The target is phosphohistidine phosphatase from Corallincola.

Target sequence: MLIRHGKSSWTLDAIGDLLRPLNSRGYSNLDVMVGRNILRDNTPDHICCSHAVRAYSTALGLCHGLSITIDKLSICPWIYTAAADEFLSRMQSYWGDNELIWLIGHYPTLESLVTQLVPNCSVKMPTLCCVLLEYDETSSVWHLLDADCPKSNFVLSQVSE

Starting binder sequence: SKEKIAKRFGFKSAEELEKYIRNLKKLLEALRKNEESEPEKEKKNDQIDIKAAEILLKKLENQ

In silico complex, binder last:
């Protein structure tokens, strides 16, 4: 599960991009998304989260709203800095016995990752958009299973392979 | 050591980690100050960001 962090704003100019907190709209969208089936029906075995404050606050809000223990939550600074083509190799250490992992990250890297894994898939990921992907071991390909975002009129487009 | 922590968490250097920690402490002070002056109904949101900053500091300093 790929999750873009909630909406944030600049509140202090002297504090860098990493430290921007969620704004009021970011928190209201968290309340919307904790009620959505994409999250409620796909409870994580583990959560990988960027060290950006807005991403970690998103993760805490989701854990609280969905009754997920924060023991499942790891800080992964590479989510903020790594290119999309590095994500699969960096994720290898987190799989083990885990079958479903949430990854909370950033624009544009998460959109790039979806396009890399599911060719001919065109997806826009506004803040708090969730994209569920599954690796099919039989075919050795990734599938987009589901997507949702705070605005329910947002449409993901797929181009036929 | 800061170098060991920086490598574990994927910071480029101990200097980058130290800069992040300093700025995180500044954010935490600003959030606590802002919460004191806010209406009660808005304090809940600031509490989440305050808690996030506190946990991040604890993980990055307690090694």
């Amino acid at each position: 599960m790929l999750i873009r962090h909630g909406k944030s704003s600049w509140t202090l100019d002297a504090i860098g991009d990493l430290l921007r907190p969620l704004n009021s709209r970011g928190y209201s969208n968290l309340d919307v998304m904790v009620g959505r089936n994409i999250l409620r029906d796909n409870t994580p075995d583990h959560i990988c989260c960027s060290h950006a404050v807005r991403a970690y606050s998103t993760a805490l809000g989701l854990c609280h709203g969905l009754s997920i223990t924060i023991d499942k939550l790891s800080i992964c600074p590479w989510i903020y800095t790594a290119a999309a083509d590095e994500f699969l190799s960096r994720m290898q250490s987190y799989w083990g016995d885990n079958e479903l992992i949430w990854l909370i990250g950033h624009y544009p890297t998460l959109e790039s990752l979806v396009t890399q894994l599911v060719p001919n898939c065109s997806v826009k990921m506004p803040t708090l958009c969730c994209v569920l992907l599954e690796y099919d071991e039989t075919s050795s390909v990734w599938h987009l299973l589901d997507a949702d975002c705070p605005k329910s009129n947002f449409v993901l487009s797929q181009v036929s392979e | 050591s800061k170098e060991k922590i920086a490598k574990r968490f994927g910071f480029k250097s101990a200097e980058e980690l130290e800069k992040y920690i300093r700025n995180l402490k500044k954010l935490l002070e600003a959030l606590r100050k802002n919460e004191e002056s806010e209406p009660e109904k808005e304090k809940k949101n600031d509490q989440i960001d305050i808690k996030a900053a506190e946990i991040l500091l604890k993980k990055l300093e307690n090694q």

Every structure and every effect on binding described here is a computational prediction, not a measurement.

## Candidate 1: L27R

Against the target, the L27R variant is predicted to perform worse than the incumbent, which is the starting design. The binder's L27, on helix 2, rests against a hydrophobic patch formed by the target's I15, L19 and V53. With arginine there, the binder can no longer be placed reliably. A long, charged side chain probably suits these nonpolar neighbours poorly, and leucine stays.

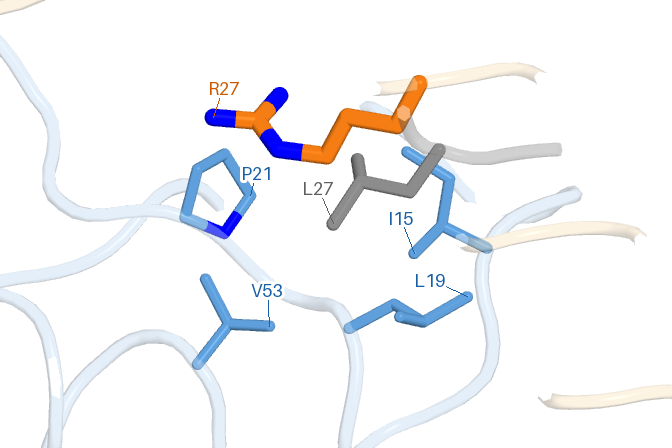
L27R near the target's I15, L19, P21 and V53, with the old side chain in gray, the new one in orange and target residues in blue. Each close-up shows one of several predicted models, with close polar atoms joined by dashes; some don't hold up in repeat predictions, and the text doesn't count them.

## Candidate 2: F9I

With F9I in place, the binder is predicted to roughly match the incumbent. The binder's F9, on helix 1, lies against the target's I75 and P77, whereas the smaller isoleucine only grazes P77. Elsewhere, the binder's K59 gains a hydrogen bond to the backbone of the target's L73. The phenyl ring seems dispensable, but with no clear gain the substitution is dropped.

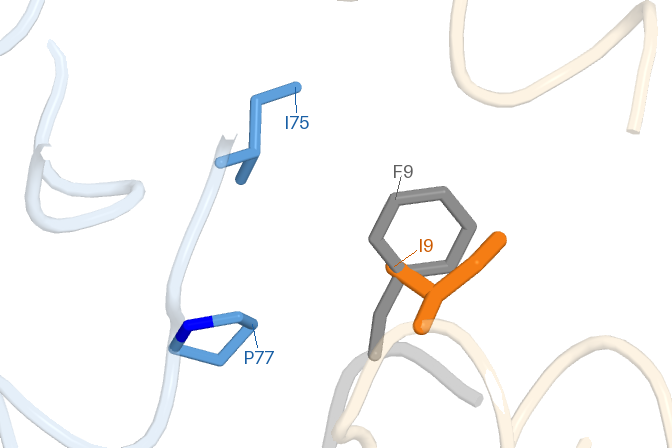
F9I beside the target's I75 and P77.

## Candidate 3: Y20R

If Y20R is tested, it is expected to come out behind the incumbent. On binder helix 2, Y20 does two jobs: it nestles against the target's L18, L19 and H51, and it hydrogen-bonds to the H51 backbone. The arginine variant has no dependable docking position. Arginine can donate hydrogen bonds too, but it presumably cannot replace the aromatic ring against the leucines. Tyrosine is kept.

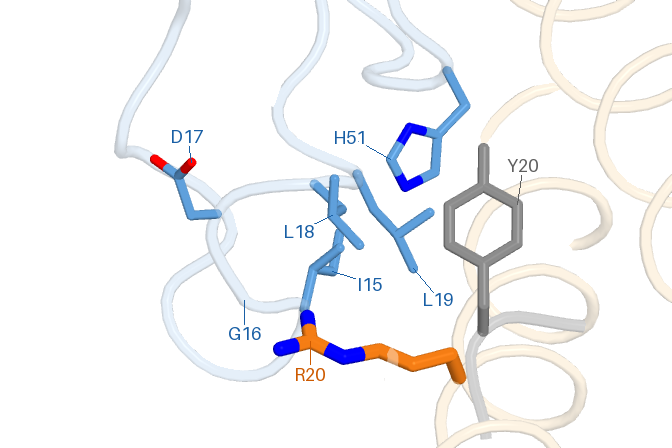
Y20R among target residues including L18, L19 and H51.

## Candidate 4: L56F

The L56F variant's predicted engagement with the target fades relative to the incumbent's. The binder's L56, on helix 3, fits among the target's V53, Y56 and I75, and with phenylalanine the binding arrangement becomes uncertain. Both side chains are hydrophobic, so the likely problem is shape: a broad, rigid ring may not fit where a branched leucine does. Leucine remains.

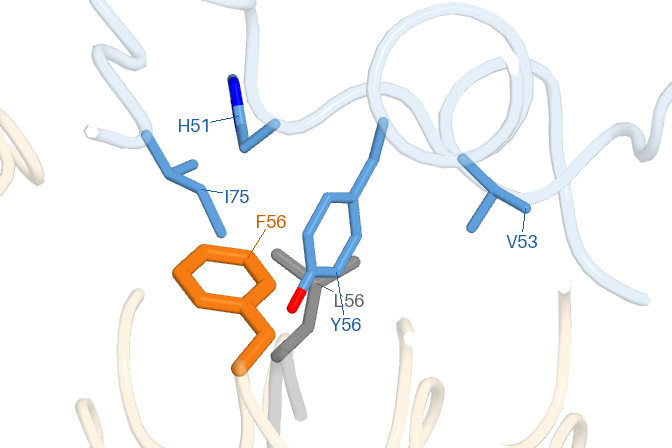
L56F with the target's H51, V53, Y56 and I75.

## Candidate 5: L27E

The L27E variant is predicted to bind less strongly than the incumbent. Glutamate replaces the leucine that covers the target's I15, L19 and V53, and again no trustworthy complex emerges. Since both charges fare poorly here, the sign is probably not the issue. Either one removes a hydrophobic contact and would be costly to shield from water. The binder keeps L27.

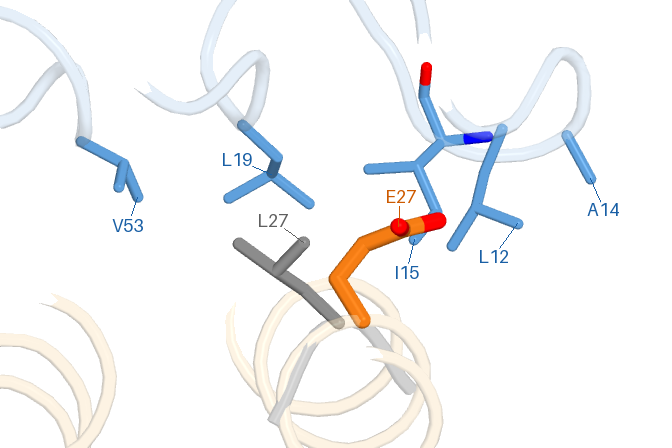
L27E, laid onto the earlier design's pose, near target residues including I15, L19 and V53.

## Candidate 6: L24F

In the prediction, L24F performs worse against the target than the incumbent does. The binder's L24 sits on helix 2 between Y20 and L27, and like them it touches the target's L19. Phenylalanine leaves the binder's placement in doubt. The larger ring may crowd this cluster even though it is nonpolar, and it is not adopted.

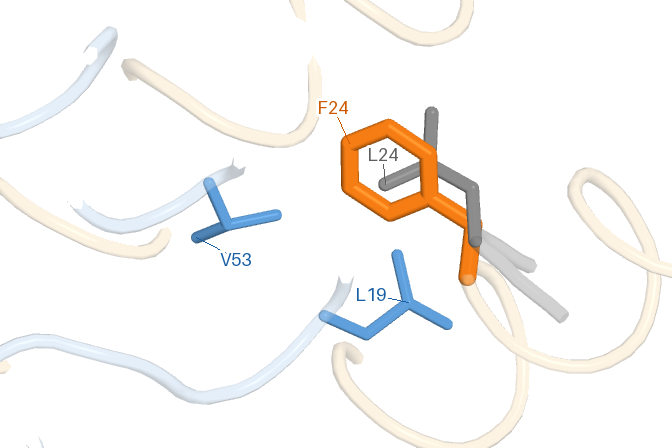
L24F next to the target's L19 and V53.

## Candidate 7: D49F

With D49F in place, the modelled binder appears to underperform the incumbent. The binder's D49, on helix 3, lies against the target's P21 and Y27 and hydrogen-bonds to its Y27 and S57. The phenylalanine variant settles into no convincing position. Its side chain cannot make those bonds and needs much more room, either of which could explain the result. Aspartate is retained.

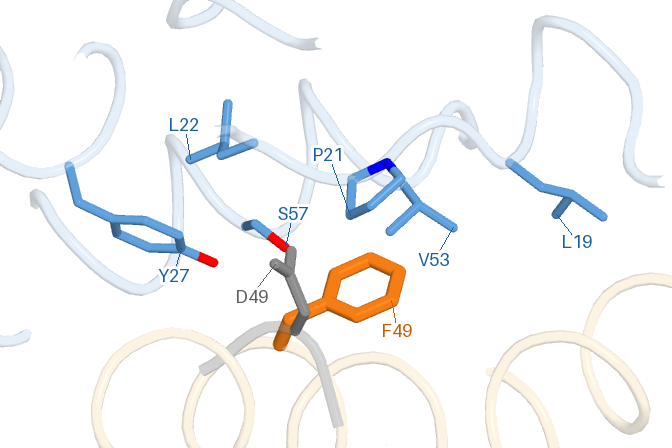
D49F, laid onto the earlier design's pose, with target residues including P21, Y27 and S57.

## Candidate 8: L24R

L24R is expected to finish behind the incumbent. Arginine takes the place of a leucine that touches the target's L19, and the docking again becomes unreliable. Taken with L24F, this suggests that the site prefers a modestly sized aliphatic side chain, with little tolerance for extra bulk, charged or not. The starting design is still the incumbent.

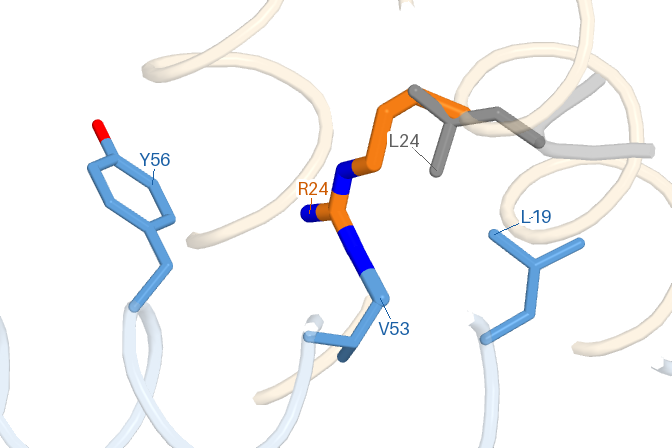
L24R close to the target's L19, V53 and Y56.

## Candidate 9: F9H

With F9H, predicted engagement with the target intensifies. Where the binder's phenylalanine lies firmly against the target's I75 and P77, histidine only brushes them, so the contacts do not explain the gain. Together with F9I, the result suggests that close hydrophobic packing is unnecessary at this position. F9H is carried forward in the new incumbent.

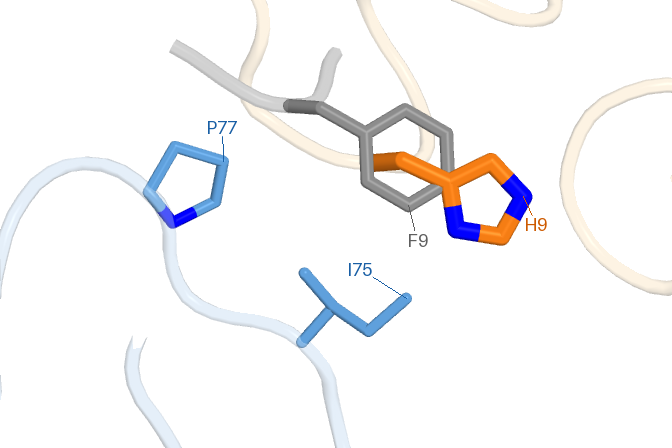
F9H beside the target's I75 and P77.

## Candidate 10: D49S

The D49S variant is predicted to bind more strongly than the incumbent. Serine keeps the hydrogen bond to the target's Y27, while giving up aspartate's bond to S57 and its contact with P21.

Other contacts shift too. The binder's L31 reaches the target's L12, and the binder's N45 meets the target's S24 but loses its backbone hydrogen bond to Y27. The binder's I55 leaves the target's Y56. A small, neutral hydroxyl may let helix 3 seat more comfortably without the cost of burying a charge, which would also fit the poor showing of bulky phenylalanine. D49S joins F9H in the incumbent.

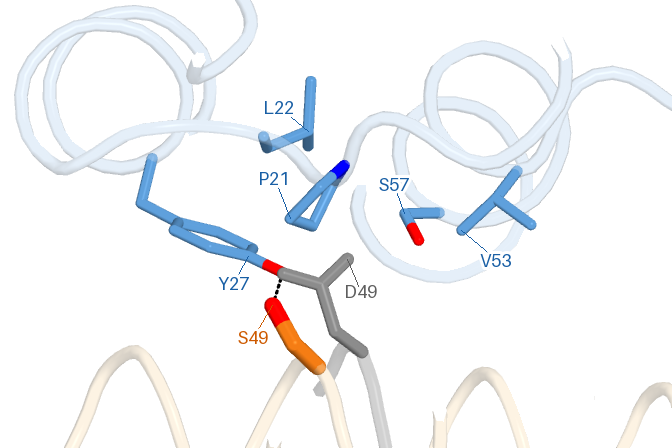
D49S with target residues including P21, Y27 and S57.

## Candidate 11: L60N

Against the target, L60N is computed to do worse than the incumbent. The binder's L60, near the end of helix 3, leans on I75 in a target strand, while asparagine finds no lasting partner.

The binder's A52 and I55 pick up the target's Y56, and its L56 picks up the target's V53. However, its F11, L31 and N45 lose the target's P77, L12 and S24, respectively. The new contacts apparently do not make up for the losses, and a polar amide is probably a poor partner for I75. Leucine stays.

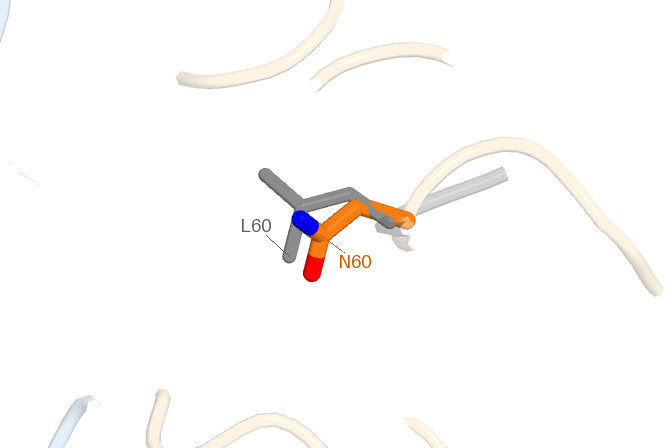
L60N, with the old binder laid onto the new pose and no target residue close enough to be drawn.

## Candidate 12: L31K

With L31K in place, the binder is predicted to underperform the incumbent by a wide margin. The binder's L31, on helix 2, touches L12 in a target loop, and with lysine no credible bound arrangement is found. That contact, absent from the starting design, seems too little to explain so large a drop. Leucine may also help hold the binder's helices together, though the interface contacts cannot show this. The substitution is discarded.

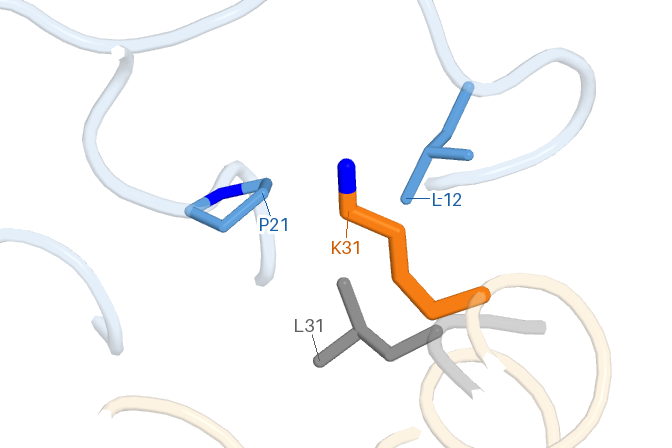
L31K, laid onto the earlier design's pose, near the target's L12 and P21.

## Candidate 13: A53V

If A53V is tested, it is expected to come out ahead of the incumbent. The binder's A53, on helix 3, has no persistent contact with the target, while valine just reaches the target's own V53. The binder's L24 regains contact with the target's L19, and its L31 loses the target's L12. A little more nonpolar volume may fill a gap and help settle the neighbouring helix, although the direct contact is faint. The incumbent now carries F9H/D49S/A53V.

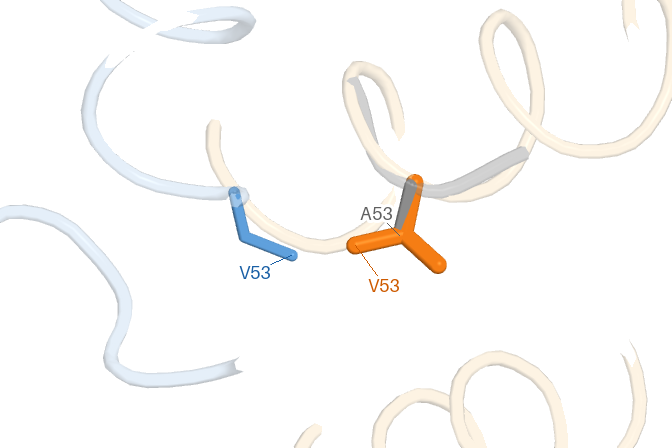
The binder's A53V next to the target's V53.

## Candidate 14: A30E

The A30E variant's predicted engagement with the target remains about steady. Neither alanine nor glutamate at this position on binder helix 2 makes a sustained contact with the target. The charge can probably stay in water, unlike one at position 27, a turn away. With no evident benefit, alanine is kept.

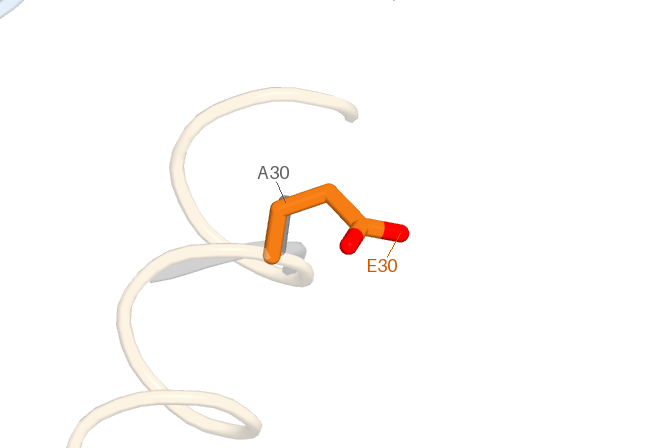
A30E, with no target residue close enough to be drawn.

## Candidate 15: N45D

The N45D variant is predicted to bind about as strongly as the incumbent. On binder helix 3, asparagine and aspartate both rest against the target's S24 and Y27. They are nearly the same size and shape, which seems to matter more here than their difference in charge. The incumbent keeps N45.

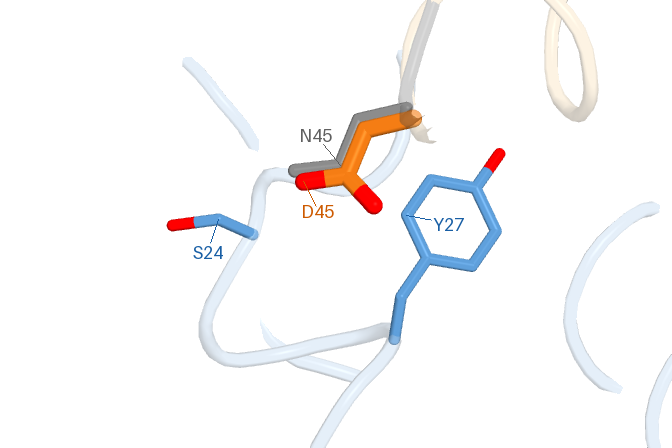
N45D against the target's S24 and Y27.

## Candidate 16: S49L

Against the target, S49L is predicted to perform far worse than the incumbent. The binder's S49 hydrogen-bonds to the target's Y27 through both side chain and backbone. Leucine loses that bonding and touches the target's P21 instead.

The binder's N45 trades its packing against the target's S24 for a hydrogen bond, while its L27 loses the target's V53 and its I55 loses the target's L60. Changes on both helices suggest that the larger side chain nudges the binder out of place. As with phenylalanine, nonpolar bulk seems a poor exchange for a compact hydrogen-bonding group. Serine stays.

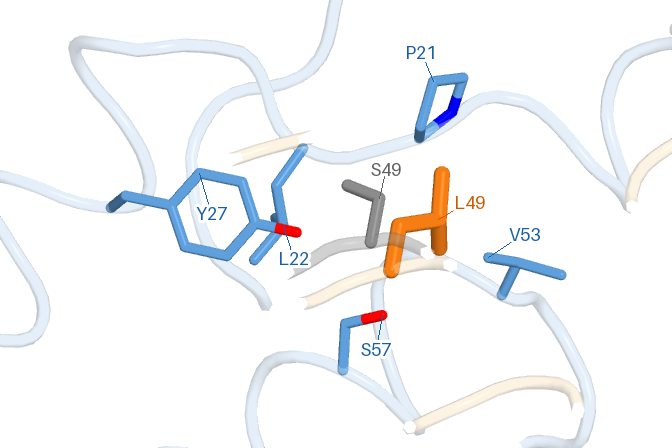
S49L with target residues including P21, Y27 and S57.

## The resulting design

The best design overall carries F9H/D49S/A53V. It is predicted to bind far better than the starting design, and its interface is modelled with confidence.

Final binder sequence: SKEKIAKRHGFKSAEELEKYIRNLKKLLEALRKNEESEPEKEKKNDQISIKAVEILLKKLENQ

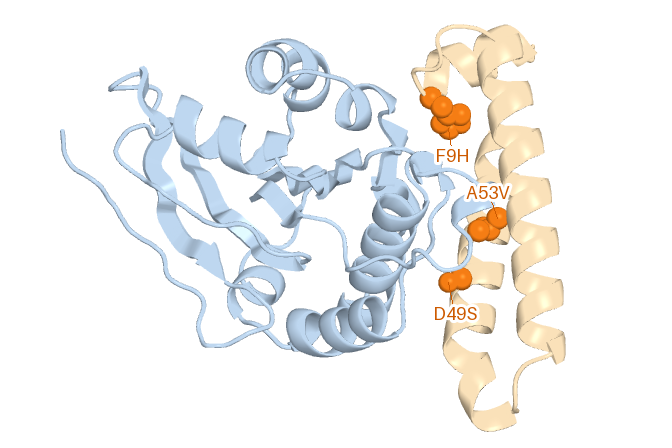
The whole final complex, with the target in pale blue, the binder in pale orange and the side chains that differ from the start as orange spheres.

## What this target wants from a binder

The predictions favor a hydrophobic face spread over binder helices 2 and 3. On helix 2, Y20, N23, L24 and L27 gather around the target's L19. Position 20 does best as a tyrosine, which also bonds to the target's H51 backbone, and positions 24 and 27 as leucines. On helix 3, leucines are favored at 56, against the target's Y56 and I75, and at 60, against I75. A valine at 53 helps, and leucine is worth keeping at 31 even without a steady target contact.

Near the target's Y27, the predictions favor compact polar side chains: serine at binder position 49, and asparagine or aspartate at 45. Histidine is preferred at 9, for reasons the contacts leave open. The binder's F11, I48, A52, I55 and K59 also line the interface, but no candidate varies them.

The changes predicted to hurt are arginine at binder position 20, 24 or 27, glutamate at 27, lysine at 31, phenylalanine at 24 or 56, asparagine at 60, and above all at the polar site, a large nonpolar side chain at 49.